Interviewer: The target is a DUF91 domain-containing protein from Paenibacillus, possibly just one domain of it: MAPGIRQESSFFILSSFDLSSPDGKIDIISIADESIFLIELKVKENKETMLRCVLEIATYYQVLSKSKFLDSYSNEFGTNTCIKKAILISVDSLQHKEMKELYNGERIYLKRLIDALEVQVYCIDPESLDVQKL

The starting design is a 94-residue minibinder: QRVAAAEGTGAAAAAFADLADDDADAGVDLSDYTEPDFEQDIPFEDPDGNDVTLDLFWYRAKDPDDRTYVWRILVTVDGEEGVLLFAVTLPARQ

A model of the two together, with the target as the first chain:
């Protein structure tokens, strides 16, 4: 499916990552490219700005006890210990529009923030299930 | 001290317009937020070649009744201030 995210990766619903927002849950953990991805899914109707999405996943990463997390899921993760941050947004969402503006050179500070926090952004087409890294 | 969207001209005004977060709380009294739990500075060079720094400050509040944490994140540009209210609830155990 996605080049940077494997569809066969273990998926966990971790209550500590559930914001209880109707638009924002972290319920996807994926292993790809020798890394463990913490993935926050934003449905098409989500109205959060990309800034808010980026800060949310960065906060989850910052406060996560990495050693406890890796130990709790060591059978699933094997030797993979590098934890990365990702946001999966939907085609034609508010977030997708902002990312298009970003790559047109209109949001350079947002771009620098995303790059510095090492957040990867992926876009899924909900009909085809194609995923593209942005 | 005040939390404000960037005003006028310059790098700070450009940064806050670029980030475009309507939920930033401009009324927060920053005197209650003196020692962040985490901080990160993000330097870069703007298109005009000027050095600009974005700063992130994380502040934790503990909810003693259900043993969860609420986080607030302050984003500033070259020492100008803005507050983005951001809530993360952590269960007591995982």
């Amino acid at each position: 499916m996605a080049p940077g995210i494997r569809q066969e990766s273990s998926f966990f619903i971790l209550s500590s990552f559930d914001l209880s927002s109707p638009d924002g849950k972290i319920d996807i953990i994926s292993i790809a490219d020798e890394s463990i991805f913490l993935i926050e899914l934003k449905v098409k109707e989500n109205k959060e700005t990309m800034l808010r999405c980026v800060l949310e996943i960065a906060t989850y990463y910052q406060v996560l006890s990495k050693s406890k997390f890796l130990d709790s899921y060591s059978n699933e993760f094997g030797t993979n210990t590098c934890i990365k941050k990702a946001i999966l947004i939907s085609v034609d969402s508010l977030q997708h529009k902002e990312m298009k503006e970003l790559y047109n050179g209109e949001r350079i500070y947002l771009k620098r923030l995303i790059d510095a926090l090492e957040v990867q952004v992926y876009c899924i087409d909900p009909e085809s299930l194609d995923v593209q890294k942005l | 001290q005040r939390v404000a969207a960037a005003e006028g001209t310059g790098a700070a005004a450009a940064a806050f317009a670029d980030l475009a977060d309507d939920d930033a709380d401009a009324g927060v009294d920053l005197s209650d937020y003196t020692e962040p739990d985490f901080e990160q500075d993000i330097p870069f060079e703007d298109p005009d070649g000027n050095d600009v720094t974005l700063d992130l400050f994380w502040y934790r509040a503990k909810d003693p009744d259900d043993r969860t944490y609420v986080w607030r994140i302050l984003v500033t540009v070259d020492g100008e201030e803005g507050v983005l209210l951001f809530a993360v609830t952590l269960p007591a155990r995982q």

Where does it sit?

Designer: Against the target helices bearing L51 to V63 and I108 to L117, and the loop at R107. All structures and binding changes here are computed, not measured. Each step edits the parent, the best binder so far.

Interviewer: Binder D18 touches target R107 and Y109 and hydrogen-bonds to the target backbone at I108, Y109 and L110. Binder Y33 has no steady contact. Would you expect D18N with Y33F to destabilise the complex?

Designer: Yes, it is likely destabilised, with no reliable placement of the binder. Losing aspartate's charge may weaken those bonds in this setting, but neither edit is isolated.

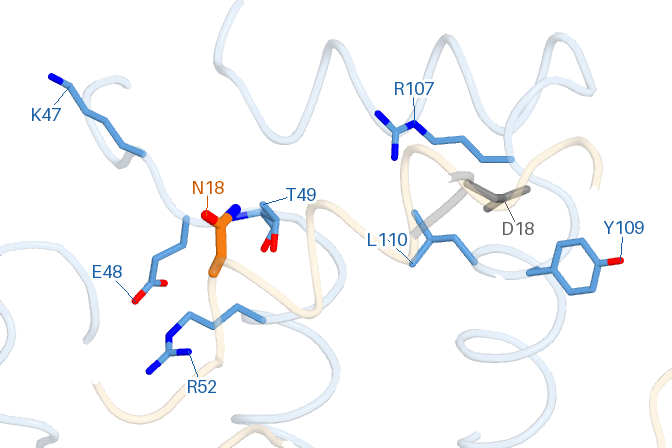
D18N, old side chain gray and new orange, with target R107, Y109 and L110 in blue. Each close-up shows one of several predicted models, with close polar atoms joined by dashes; the discussion ignores those that don't recur across predictions.

Interviewer: Binder A20 grazes target T49, binder Q40 grazes target A116 and L117, and binder Q94 is free. Rate A20I, Q40N and Q94F: helps, hurts, or neutral?

Designer: Hurts, the prediction says. The binder's position becomes uncertain, and such marginal contacts don't explain why.

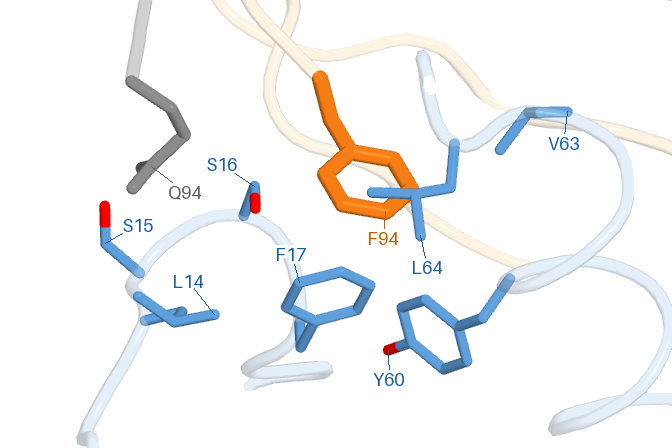
Q94F with target F17, Y60 and V63.

Interviewer: On the binder's strands, L54 rests against target Y109 and L85 has no partner. Sort L54G with L85I: stronger binder, weaker binder, or no change?

Designer: Essentially no predicted change, so the parent stays. Neither new residue holds the target, but the binder shifts, and new contacts with target R112, A116 and L117 may offset its losses.

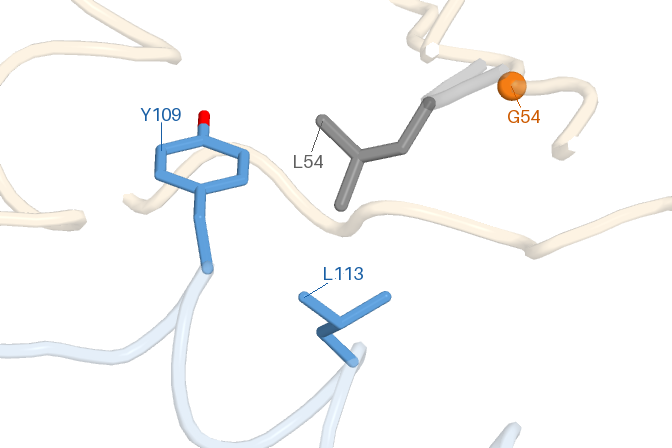
L54G with target Y109 and L113.

Interviewer: Near L54, binder L56 meets target L113 and L117. Would L54R with L56R destabilise the complex?

Designer: Yes, likely so. The binder moves, its R54 leaves target Y109, and its R56 keeps only target L117. Charged side chains probably suit this greasy patch poorly.

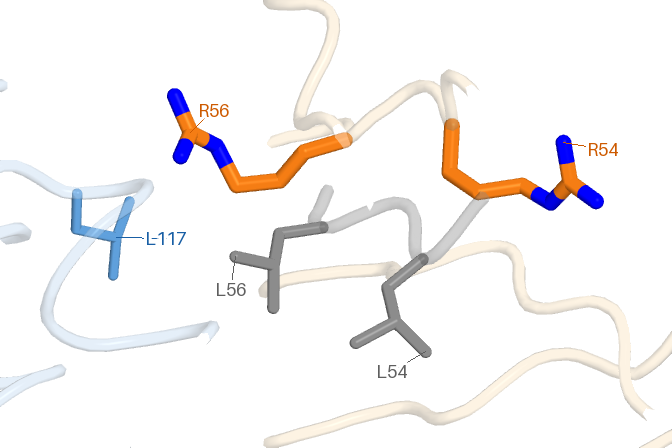
L56R and L54R with target L117.

Interviewer: Binder P43's backbone bonds to target R112, and binder F86 touches target L55. Rate P43A and F86Y, together with D18A at the backbone-binding aspartate.

Designer: They hurt badly in the prediction, leaving no dependable pose. Alanine cannot make side-chain hydrogen bonds, a plausible contributor.

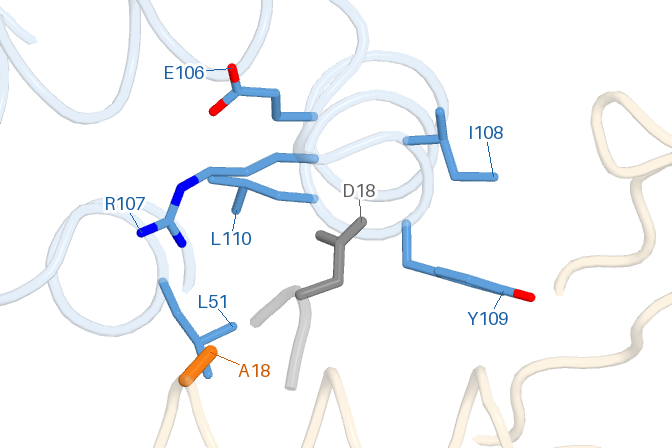
D18A with target R107 through L110.

Interviewer: Binder A14 brushes target Y109, and binder D21 hydrogen-bonds to target T49. Which bin for A14H with D21Y: stronger, weaker, or unchanged?

Designer: Weaker, as modelled. The binder shifts and neither newcomer makes lasting contact, so the lost bond may matter.

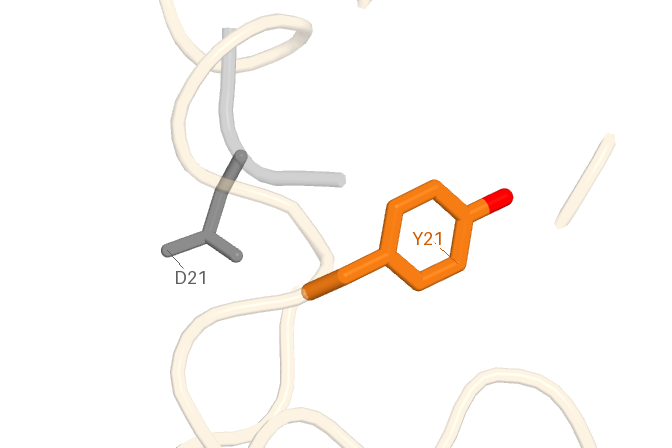
D21Y in a binder loop.

Interviewer: Binder L19 nestles against target L51, Y109 and L110, while binder F38 meets target Q62. Would L19Q with F38Y destabilise the complex?

Designer: Yes, that is expected. Binder Y38 keeps its partner. Binder Q19 bonds to target Y109's backbone but leaves both leucines, and binder D18 loses some bonds. The polar swap may cost more than it gains.

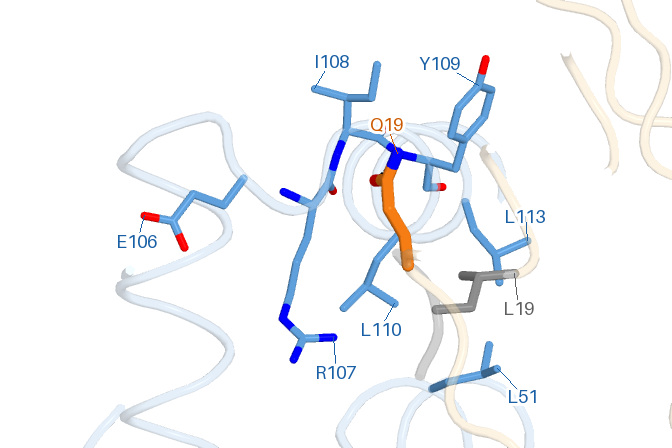
L19Q with target L51, R107, Y109 and L110.

Interviewer: Binder F44 lies against target Y109 and R112. Rate F44L with L85W, at that partnerless strand position.

Designer: Predicted to hurt. Binder W85 finds no partner, and binder L44 retains only target R112 as the pose moves. Perhaps leucine cannot span both residues as the ring does.

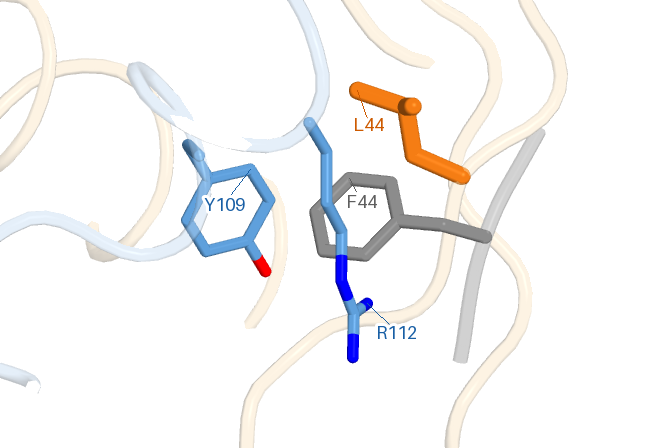
F44L with target Y109 and R112.

Interviewer: Binder D18, L19 and F44 all touch target Y109. How would you sort D18N, L19M and F44N?

Designer: A much weaker predicted binder, without a trustworthy pose. Disturbing several neighbours of that tyrosine may be too much.

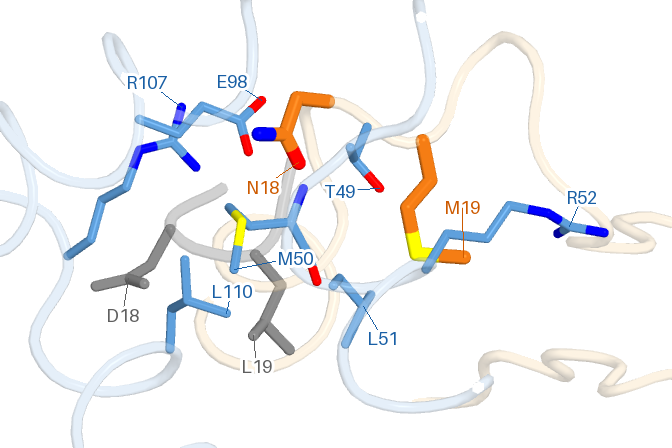
D18N and L19M with target L51, R107 and L110.

Interviewer: Binder A20 skims target T49, binder S31 is free, and binder F86 meets target L55. Would A20S, S31D and F86V destabilise the complex?

Designer: No, it is likely stabilised, and this becomes the parent. The edited positions keep much the same contacts, so the gain has no clear explanation.

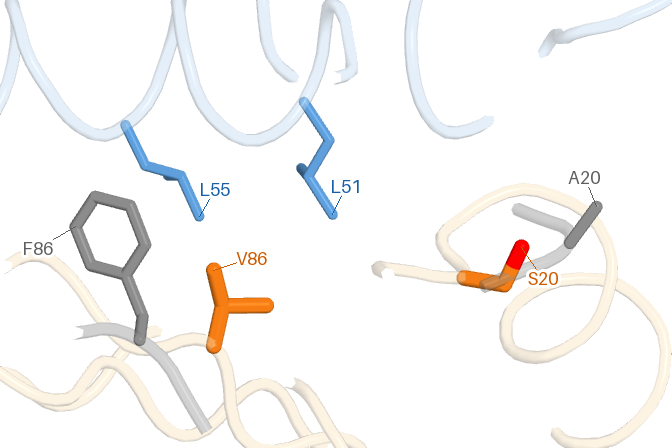
F86V and A20S with target L51 and L55.

Interviewer: Binder D18 still holds the target backbone, and binder Q40 skims target A116 and L117. Rate D18N with Q40L.

Designer: Predicted to hurt greatly. Binder N18 merely brushes target Y109, which also loses binder L19 and F44. That whole patch appears to loosen.

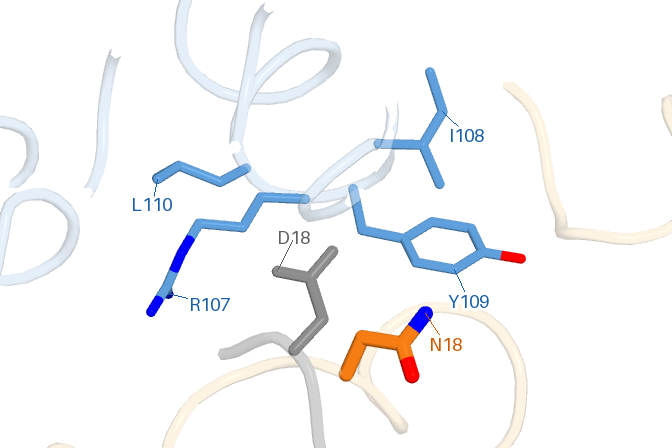
D18N with target R107 through L110.

Interviewer: Binder A87's backbone bonds to target R52. Which bin for A87R with D18E, which lengthens the backbone-binding side chain?

Designer: Much weaker, by prediction, with no settled placement. Glutamate may overreach, or the new arginine may repel target R52.

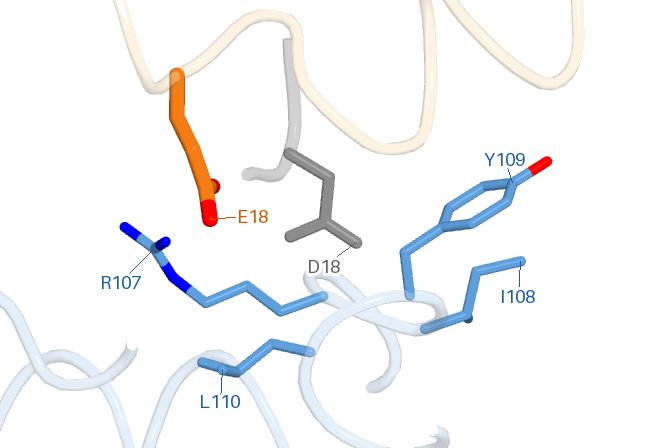
D18E with target R107 through L110.

Interviewer: Binder loop residue G27 has no steady partner. Would G27N with D18N destabilise the complex?

Designer: Yes, likely severely, and the pose is unresolved. Glycine allows unusual backbone turns, so the loop could suffer along with the bonds at binder position 18.

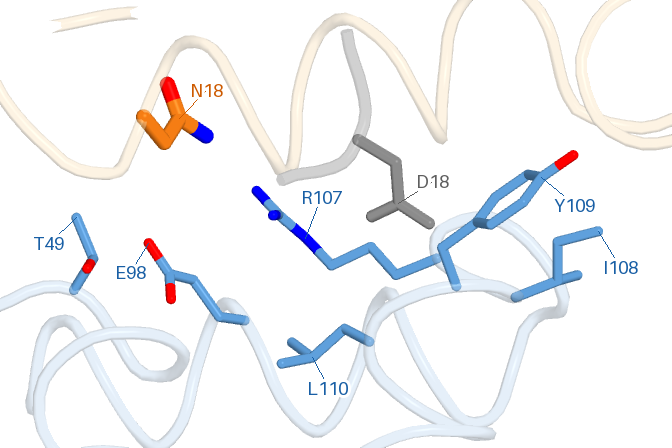
D18N with target E98 and R107 through L110.

Interviewer: Binder R2 also lacks steady contact. Rate R2V with D18N.

Designer: A large predicted loss, again with no reliable pose. Suspicion falls on the interface edit, though it isn't isolated.

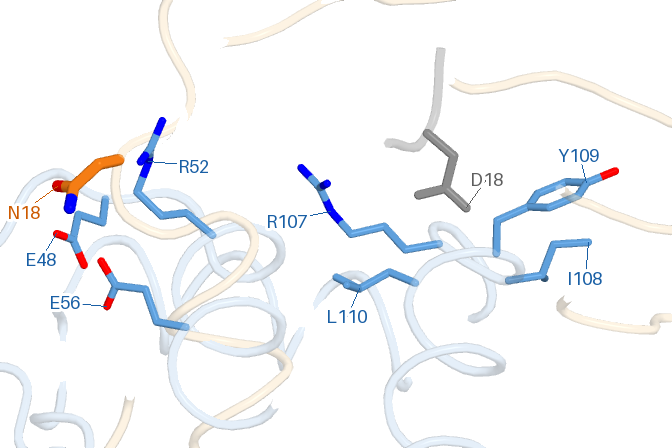
D18N with target R52 and R107 through L110.

Interviewer: Binder A11, in the helix, grazes target Y109, and binder V88, on a strand, touches target E56. Sort A11D with V88L.

Designer: Expected to be a far weaker binder. Added charge or bulk could be responsible, but the placement is too uncertain to tell.

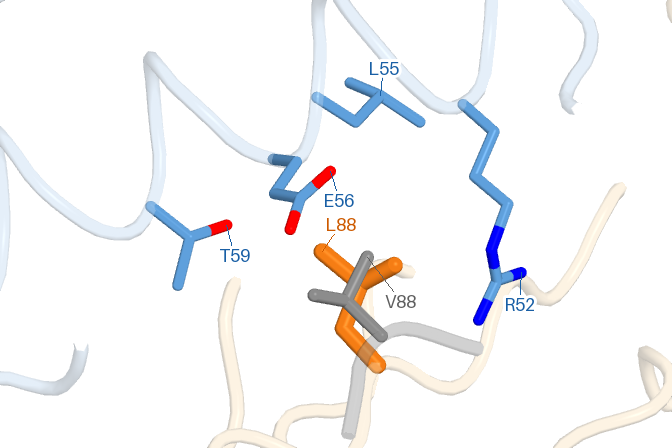
V88L with target R52, L55, E56 and T59.

Interviewer: Binder W58 leans on and hydrogen-bonds to target T59, while binder D18 holds the target backbone at I108 through L110. Would D18N with W58L destabilise the complex?

Designer: No, it is likely greatly stabilised, and this becomes the parent. Binder N18 keeps those bonds and adds target E106's backbone, while binder L58 meets target Q62. Asparagine can donate as well as accept hydrogen bonds. Since every earlier D18N variant fares worse, the smaller leucine may permit a seating that exploits this, but neither edit earns the credit alone.

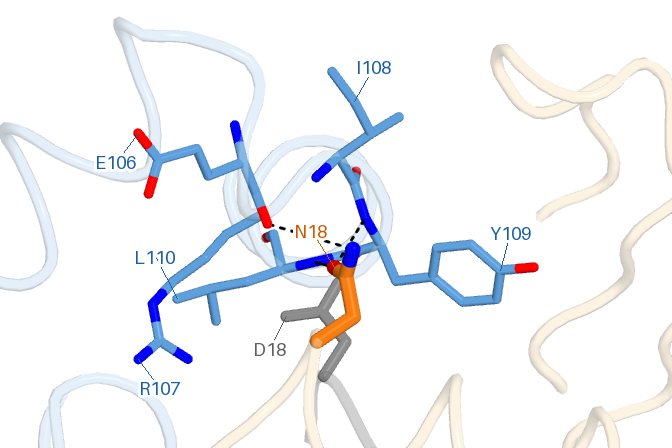
D18N with target E106 through L110.

Interviewer: Binder V52 touches target Y109. Binder W71 lies against target L55 and A58, bonding to that leucine's backbone and to target T59. Rate V52T with W71H.

Designer: Predicted to hurt badly. Binder T52 keeps its partner, and binder H71 keeps its bonds but loses target A58. Bonds to target R107 also disappear. Both positions may need nonpolar surface.

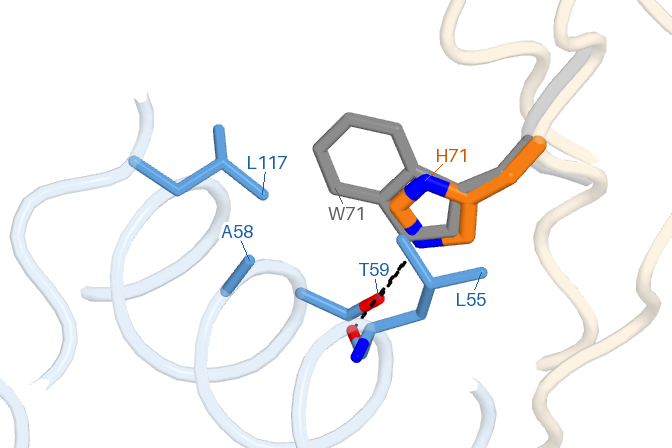
W71H with target L55, A58 and T59.

Interviewer: Which design comes out best?

Designer: The one carrying A20S, S31D, F86V, D18N and W58L, predicted with a confident interface to bind far better than the start: QRVAAAEGTGAAAAAFANLSDDDADAGVDLDDYTEPDFEQDIPFEDPDGNDVTLDLFLYRAKDPDDRTYVWRILVTVDGEEGVLLVAVTLPARQ

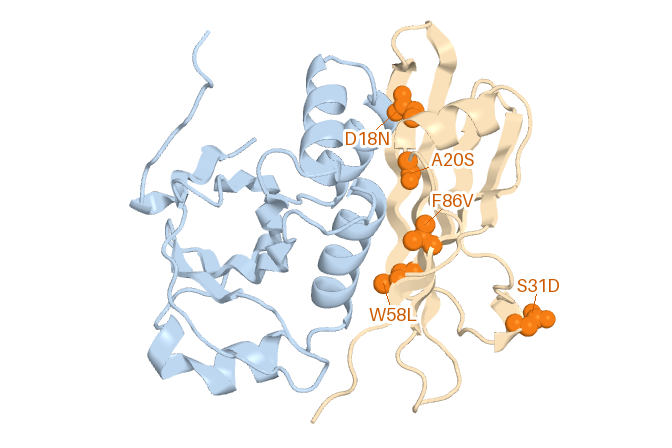
The final complex, target pale blue and binder pale orange, with changed side chains as orange spheres.

Interviewer: What does this target want from a binder?

Designer: The predictions favor a short hydrogen-bonding side chain at binder position 18, facing the target backbone around Y109: aspartate, or better, asparagine paired with binder L58. They favor surrounding target Y109 with nonpolar binder residues L19, F44 and V52, and covering target L113 and L117 with binder L56. Along the target helix bearing L55 and T59, they favor the binder's large aromatic W71 and compact V86 and V88.

Because the edits come in groups, the warnings are inferences: avoid alanine or glutamate at binder position 18, arginines facing the leucine patch, and smaller or more polar replacements at binder positions 19, 44, 52 and 71.